# A helical minibinder against a Brassica zinc-binding domain protein

The target is a reverse transcriptase zinc-binding domain-containing protein from Brassica.

Target sequence: MVNGTDCHGFSSAKTWDSLRPRSTIKPWASSIWFKGSVPKHAFTMWVANLNRLPTKDRLLSWGLNIQPSCCLCTTHPESRDHLFISCGYAEFIWHHILAKLHRSHLFYSWSELMSWIRRTTTASPTLKMLATQVTVYNIWKQRNNCLHNGTYLPPQTIVKLIDREVRNVITGRKGRKRFQNVMSQWLS

Starting binder sequence: MTKEEIIKKLIEIKKKSEKEFNETQESFLEEYDKNHGLSYAANKKPFDKASKLYFLISDIEDILKEL

Here is the predicted structure of the unmutated complex.
Amino acid sequence: MVNGTDCHGFSSAKTWDSLRPRSTIKPWASSIWFKGSVPKHAFTMWVANLNRLPTKDRLLSWGLNIQPSCCLCTTHPESRDHLFISCGYAEFIWHHILAKLHRSHLFYSWSELMSWIRRTTTASPTLKMLATQVTVYNIWKQRNNCLHNGTYLPPQTIVKLIDREVRNVITGRKGRKRFQNVMSQWLS
Amino acid sequence: MTKEEIIKKLIEIKKKSEKEFNETQESFLEEYDKNHGLSYAANKKPFDKASKLYFLISDIEDILKEL
């Protein structure tokens, strides 16, 4: 519908398209900032989506003399998409997390992960965003523990930590509209 | 104020907030790249600013849907 009573020259479809409000915010921002998000998780997700986490491929491009291999799988070079998507460590974790979110297939890329969060599915949008952010945060945390402290937790342990953290977040927000029925879906 | 005047003012605030949000992100990325990326604690101010602007934009969008 044209939004003006005296819109002379605005009767065409081209004119209508130019008059309607346009957002300058990237569509993926809604996957970073949602009501009830945990700031440190959202920050990590934001930096990961912008491909600005200091993964080994980025560190090498800055001139650091380091071994390029992922410390979690030890068999492939580390990049954002390897660490979070194609790494066997990440794939184990996602297999278990995505089952709770009504998705049977692993992601092919970071772009597909971001698209899936925004797409309407049978899983609650709030739960998809929460579980994804907790998962990304915990993979990054374990990668840093491995790289800097030499500590390795098996991916089964990370799945349990993610589950606990998701439950804790939901419990702390149980009175919020966006979090209604989210626990029941996570536990089903 | 009329409903039309309210809608117009909300759209103006939203546009201004979107511009500031994008500028905050651009400034953060420039500084973050110079500092080689650090934790949330080290980047709390620009991230919290961006967060507040985003949620203001989101609240305005929700109000506009109801009008």
């Amino acid at each position: 519908m044209v939004n003006g009573t005296d819109c002379h020259g605005f009767s065409s479809a081209k004119t209508w398209d130019s008059l309607r409000p346009r957002s300058t915010i990237k569509p993926w921002a809604s996957s970073i900032w949602f009501k009830g998000s945990v700031p440190k998780h959202a920050f990590t997700m934001w930096v990961a989506n912008l491909n600005r986490l200091p993964t080994k491929d980025r560190l090498l491009s800055w001139g650091l003399n380091i071994q390029p291999s992922c410390c979690l799988c030890t068999t492939h070079p580390e990049s954002r998409d390897h660490l979070f998507i194609s790494c066997g460590y990440a794939e184990f974790i996602w297999h278990h997390i995505l089952a709770k979110l009504h998705r049977s297939h692993l992601f092919y890329s970071w772009s597909e992960l971001m698209s899936w969060i925004r797409r309407t599915t049978t899983a609650s949008p709030t739960l998809k965003m929460l579980a994804t952010q907790v998962t990304v945060y915990n993979i990054w945390k374990q990668r840093n523990n491995c790289l800097h402290n030499g500590t390795y937790l098996p991916p089964q342990t990370i799945v349990k930590l993610i589950d606990r953290e998701v439950r804790n977040v939901i419990t702390g927000r149980k009175g919020r509209k966006r979090f209604q029925n989210v626990m029941s879906q996570w536990l089903s | 104020m009329t409903k039309e005047e309210i809608i117009k003012k909300l759209i103006e605030i939203k546009k201004k907030s979107e511009k500031e949000f994008n500028e905050t992100q651009e400034s953060f990325l420039e500084e973050y790249d110079k500092n080689h990326g650090l934790s949330y604690a080290a980047n709390k101010k620009p991230f919290d600013k961006a967060s507040k602007l985003y949620f203001l934009i989101s609240d305005i969008e929700d109000i506009l849907k109801e009008l």

All structures and effects described here come from computation, and none has been measured experimentally.

## The second helix and the connecting loop

The first design changes binder histidine 36 to phenylalanine and phenylalanine 47 to arginine. It is predicted to bind much more weakly than the starting sequence, which remains the reference. Originally, His36 rests against target Trp62, while Phe47 lies among target Trp33, Pro39, Ala42, Phe43 and Trp46. A charge plausibly suits that nonpolar pocket poorly, but the new complex cannot be placed reliably, so its contacts are unknown.

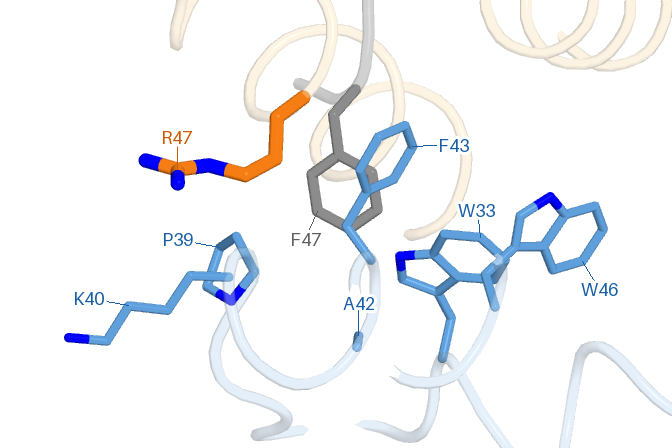
Phenylalanine 47 to arginine near target Trp33, Phe43 and Trp46, with the old side chain gray, the new one orange and target residues blue. The close-ups each come from a single predicted structure, whose polar contacts are dashed; the text counts only contacts that most of the models share.

Next, phenylalanine 47 and tyrosine 54 both become leucine. Predicted binding is far weaker, and the reference stays. Tyr54 had covered target Ile25, Ala29 and Trp33, so two broad rings are lost together. Leucine may be too small to replace them, although the binding arrangement is again too uncertain to tell.

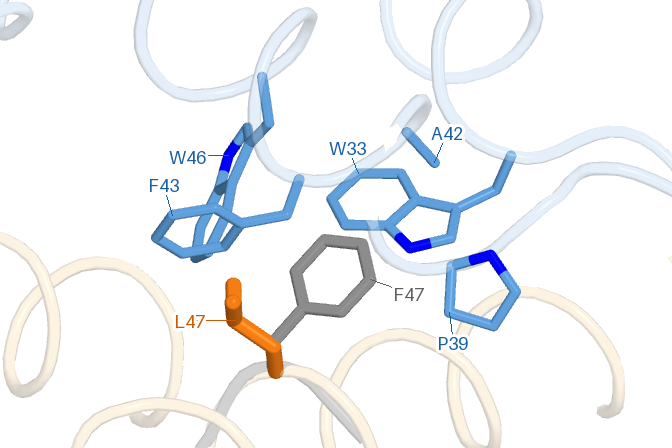
Phenylalanine 47 to leucine, overlaid on the earlier design's pose, with target Trp33, Phe43 and Trp46.

With glutamate 18 to aspartate and tyrosine 54 to tryptophan, predicted affinity decreases, and neither edit is kept. The shorter acid gives up target Ser23 and Ile25 and hydrogen-bonds to Thr24 instead. Trp54 adds contact with target Ser30 and a bond to the Trp33 backbone, but binder Asn22 loses a hydrogen bond to Thr24, and Ser51 loses its bond to Trp33. The disturbed polar contacts may outweigh the larger ring.

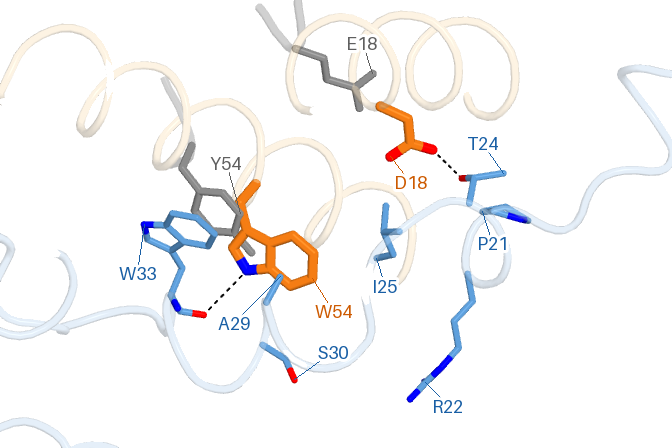
Tyrosine 54 to tryptophan and glutamate 18 to aspartate, with target Thr24, Ile25, Ala29 and Trp33.

Changing histidine 36 to arginine and tyrosine 54 to phenylalanine leaves predicted binding about the same, so the reference holds. Arg36 still meets target Trp62. Phe54 retains target Ala29 and Trp33 while trading Ile25 for Ser30, which suggests that the ring matters more here than its hydroxyl.

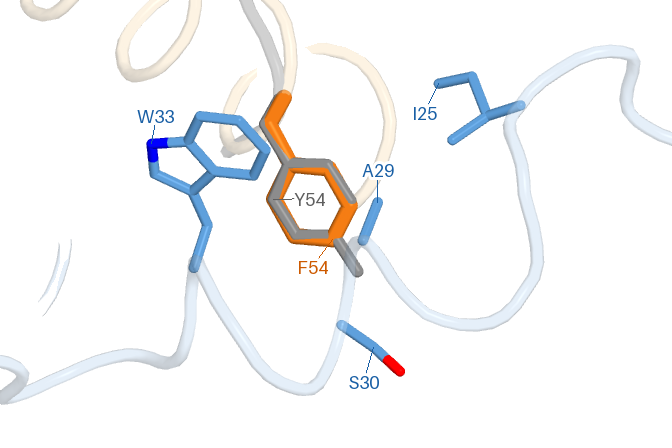
Tyrosine 54 to phenylalanine beside target Ile25, Ala29, Ser30 and Trp33.

## Polar contacts along both helices

In the first helix, asparagine 22 becomes tyrosine and tyrosine 32 becomes serine. The modelled interaction is essentially unchanged, and the edits are set aside. Tyr22 keeps the hydrogen bond to the backbone of target Thr24 and replaces the side-chain bond with packing. Ser32 only grazes target Arg52, whereas tyrosine had lain against both Val47 and Arg52. New contacts nearby, including binder Phe28 with Val47, may compensate.

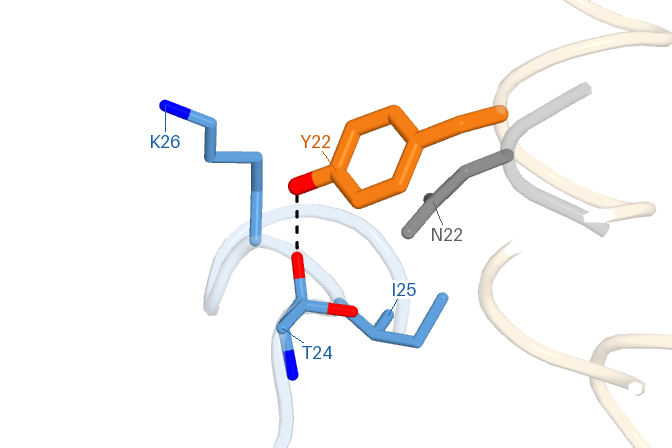
Asparagine 22 to tyrosine beside target Thr24, Ile25 and Lys26.

A design with serine 51 to leucine and tyrosine 54 to glutamine is predicted to bind far more weakly and is dropped. Leu51 touches target Trp33 but cannot hydrogen-bond to it as serine did. Gln54 keeps only Trp33, leaving Ile25 and Ala29, and binder Phe55 also loses touch with Trp33. Either edit could be responsible for loosening the hold on this tryptophan.

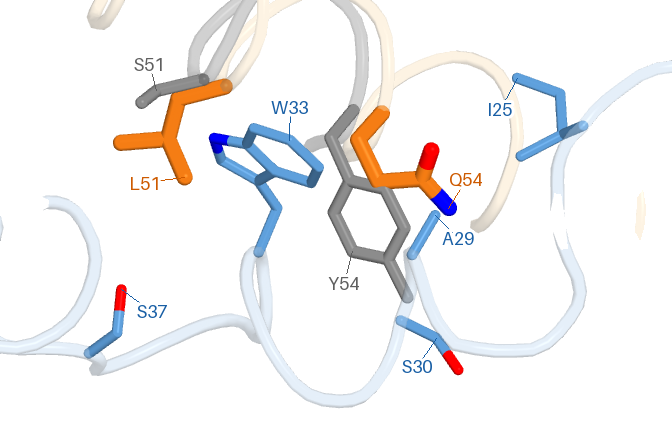
Tyrosine 54 to glutamine and serine 51 to leucine, with target Ile25, Ala29 and Trp33.

When phenylalanine 21 becomes tyrosine and phenylalanine 47 becomes leucine, the modelled interaction gets weaker, and the reference is retained. Tyr21 stays against target Ile25 and hydrogen-bonds to Trp33 where it formerly packed, while binder Ser51 loses its own bond to Trp33. Leu47 reaches most of the pocket but misses target Ala42. Incomplete filling and the exchanged hydrogen bond are both possible causes.

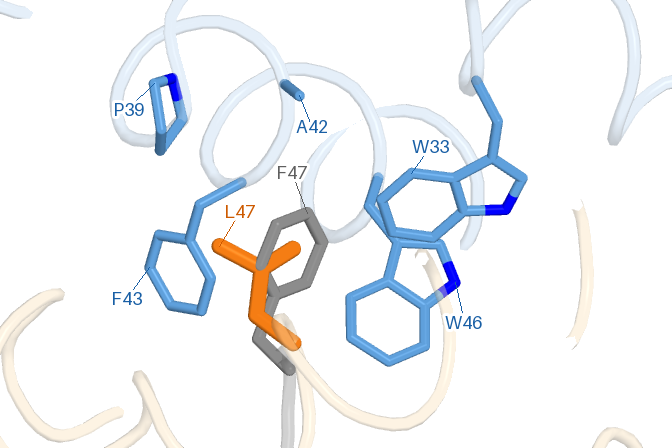
Phenylalanine 47 to leucine among target Trp33, Pro39, Ala42, Phe43 and Trp46.

The next design changes tyrosine 32 to asparagine and serine 39 to phenylalanine. Predicted affinity increases, and this becomes the reference. Asn32 leaves target Val47, stays against Arg52 and gains a hydrogen bond to Arg58, whose charged group suits an amide oxygen. Binder Gln25 and Phe28 now reach target Leu50. In the loop, Ser39 had only brushed target Phe43, and Phe39 finds no lasting partner. The contacts point toward Asn32, though the edits are not tested separately.

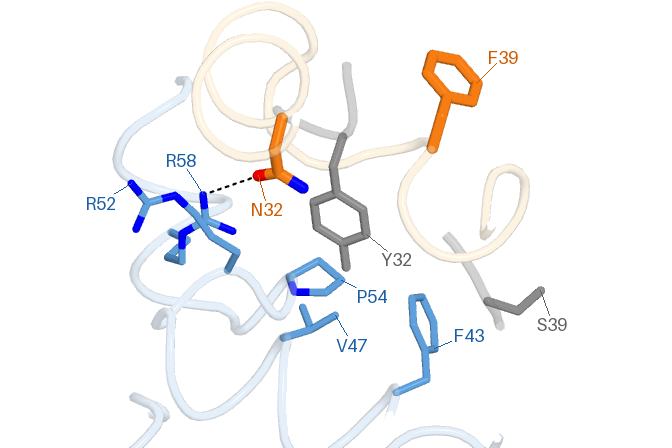
Tyrosine 32 to asparagine and serine 39 to phenylalanine, with target Phe43, Val47, Arg52 and Arg58.

## The loop and its flanking helices

Histidine 36 and tyrosine 40 each become lysine. Predicted binding hardly changes, and the reference stands. Lys36 preserves the contact with target Trp62. Lys40 makes no persistent contact, although Tyr40 in the reference touches target Phe43, Val47, Leu53 and Pro54 and hydrogen-bonds to Trp140. The contacts do not explain why so large a loss is tolerated.

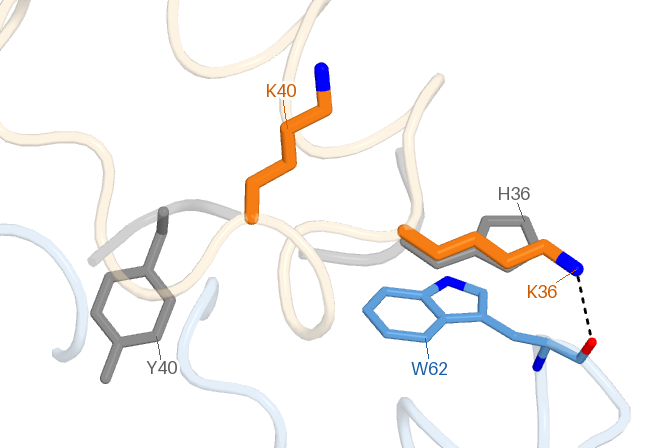
Tyrosine 40 to lysine and histidine 36 to lysine, with the old binder overlaid on the new pose and target Trp62 shown.

Leucine 29 to phenylalanine, together with phenylalanine 47 to leucine, makes predicted binding much weaker, and both are discarded. Binder Leu29 had rested on target Leu50 and Arg52, where a ring might be too bulky. No dependable pose emerges to check this. Leu47 has now accompanied a predicted loss with each of its different partners, which makes it a likely contributor.

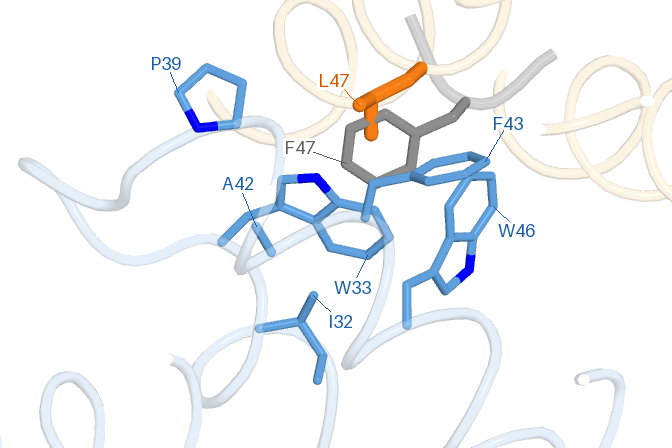
Phenylalanine 47 to leucine near target Trp33, Ala42, Phe43 and Trp46.

After histidine 36 to glutamine and alanine 42 to glutamate, predicted affinity is about level with the reference, which is kept. Gln36 lies against target Trp62, as histidine, arginine and lysine did, so this contact appears undemanding. Binder Ala42 had no regular partner, and Glu42 merely skims target Phe43, which binder Tyr40 stops touching.

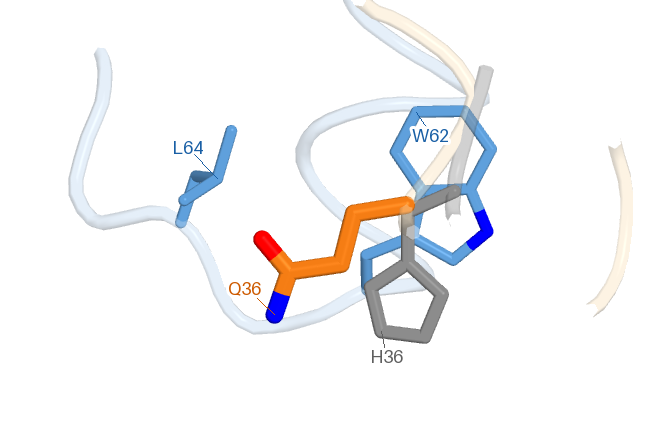
Histidine 36 to glutamine beside target Trp62 and Leu64.

## Around target Trp33, Trp46 and Leu50

The following design changes asparagine 32 to serine and alanine 50 to phenylalanine. It is predicted to bind much more weakly and is not carried forward. Ser32 loses the bond to target Arg58 and scarcely reaches Arg52. Phe50 adds target Trp46 to alanine's contact with Trp33, yet binder Gln25 and Phe28 both leave Leu50. Since Ser32 was tolerated in an earlier pairing, crowding by the new ring may add to the cost of the lost bond.

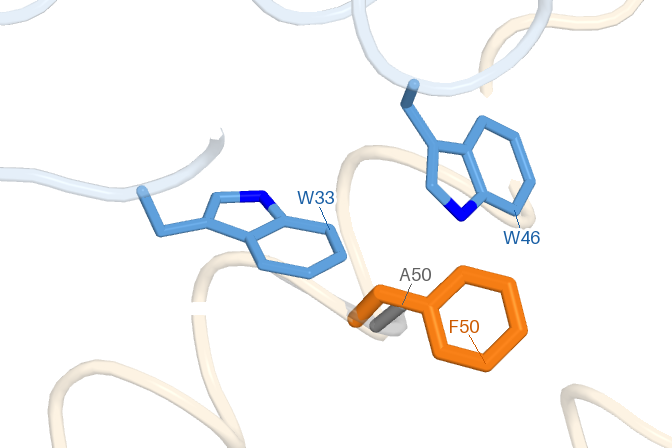
Alanine 50 to phenylalanine beside target Trp33 and Trp46.

With lysine 44 to arginine and tyrosine 54 to glutamate, the modelled interaction gets far weaker, so the reference is unchanged. Arg44 touches target Phe43 just as lysine did. Glu54 still meets target Ala29 and Trp33, but puts a charge on a largely nonpolar surface, and the hydrogen bond from binder Ser51 to Trp33 disappears. The likelier cause is the glutamate, as every nonaromatic residue tried at position 54 accompanies a large predicted loss.

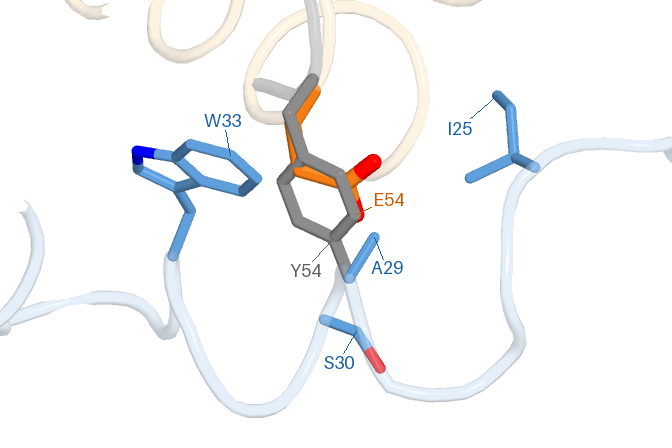
Tyrosine 54 to glutamate beside target Ile25, Ala29, Ser30 and Trp33.

Proline 46 becomes alanine and phenylalanine 55 becomes histidine. This design is predicted to bind more tightly and takes over as the reference. Ala46 settles against target Trp46, which proline only grazed. His55 keeps target Trp33 but releases Phe34 and Lys35. Elsewhere, binder Phe28 gains target Val47 and Arg52, while Asp33 loses its salt bridge to Arg58. Removing a proline may let the second helix sit better, though the share of each edit is unknown.

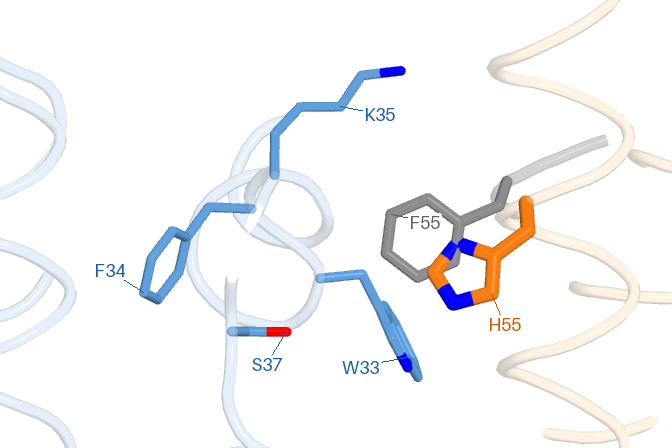
Phenylalanine 55 to histidine near target Trp33, Phe34 and Lys35.

With leucine 29 to valine and asparagine 43 to serine, predicted binding is stronger, and both edits are kept. Val29 holds target Leu50 but no longer touches Arg52, and Ser43 maintains asparagine's contact with target Phe43. Binder Asp33 regains its salt bridge to Arg58. The smaller side chains may leave room for this charge pairing.

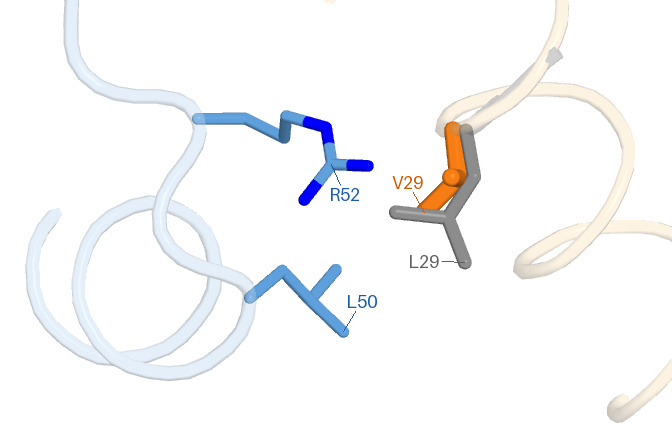
Leucine 29 to valine beside target Leu50 and Arg52.

## The complete interface

That last design is the best overall. It carries Val29, Asn32, Phe39, Ser43, Ala46 and His55, has a confidently modelled interface, and is predicted to bind much more tightly than the starting sequence.

Final binder sequence: MTKEEIIKKLIEIKKKSEKEFNETQESFVEENDKNHGLFYAASKKAFDKASKLYHLISDIEDILKEL

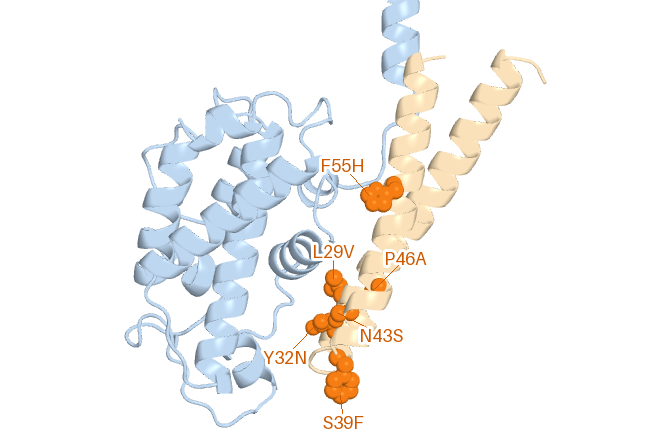
The final complex, with the target pale blue, the binder pale orange and side chains that differ from the start as orange spheres.

The predictions favor an aromatic core with well-placed polar partners, although paired edits make each preference an inference. Binder position 47 appears to need phenylalanine among target Trp33, Ala42, Phe43 and Trp46. Position 54 suits tyrosine or phenylalanine against Ala29 and Trp33. The best design also retains Phe21 against target Ile25 and Trp33, and Phe28, never edited, against Trp46, Val47, Leu50 and Arg52.

Around this core, the predictions favor a small hydrogen-bonding residue at binder position 51 for target Trp33, and glutamate at 18 to reach Ser23. Target Arg52 and Arg58 are well served by binder Asn32 and the acidic Asp33. Compact side chains fit binder positions 29, 43, 46 and 50, while 36 accepts several polar residues and 40 tolerates losing its ring.

The changes to avoid, judging by the predictions, are leucine or a charge at binder position 47, nonaromatic residues at 54, bulky rings at 29 or 50, and edits that break the hydrogen bond between binder Ser51 and target Trp33.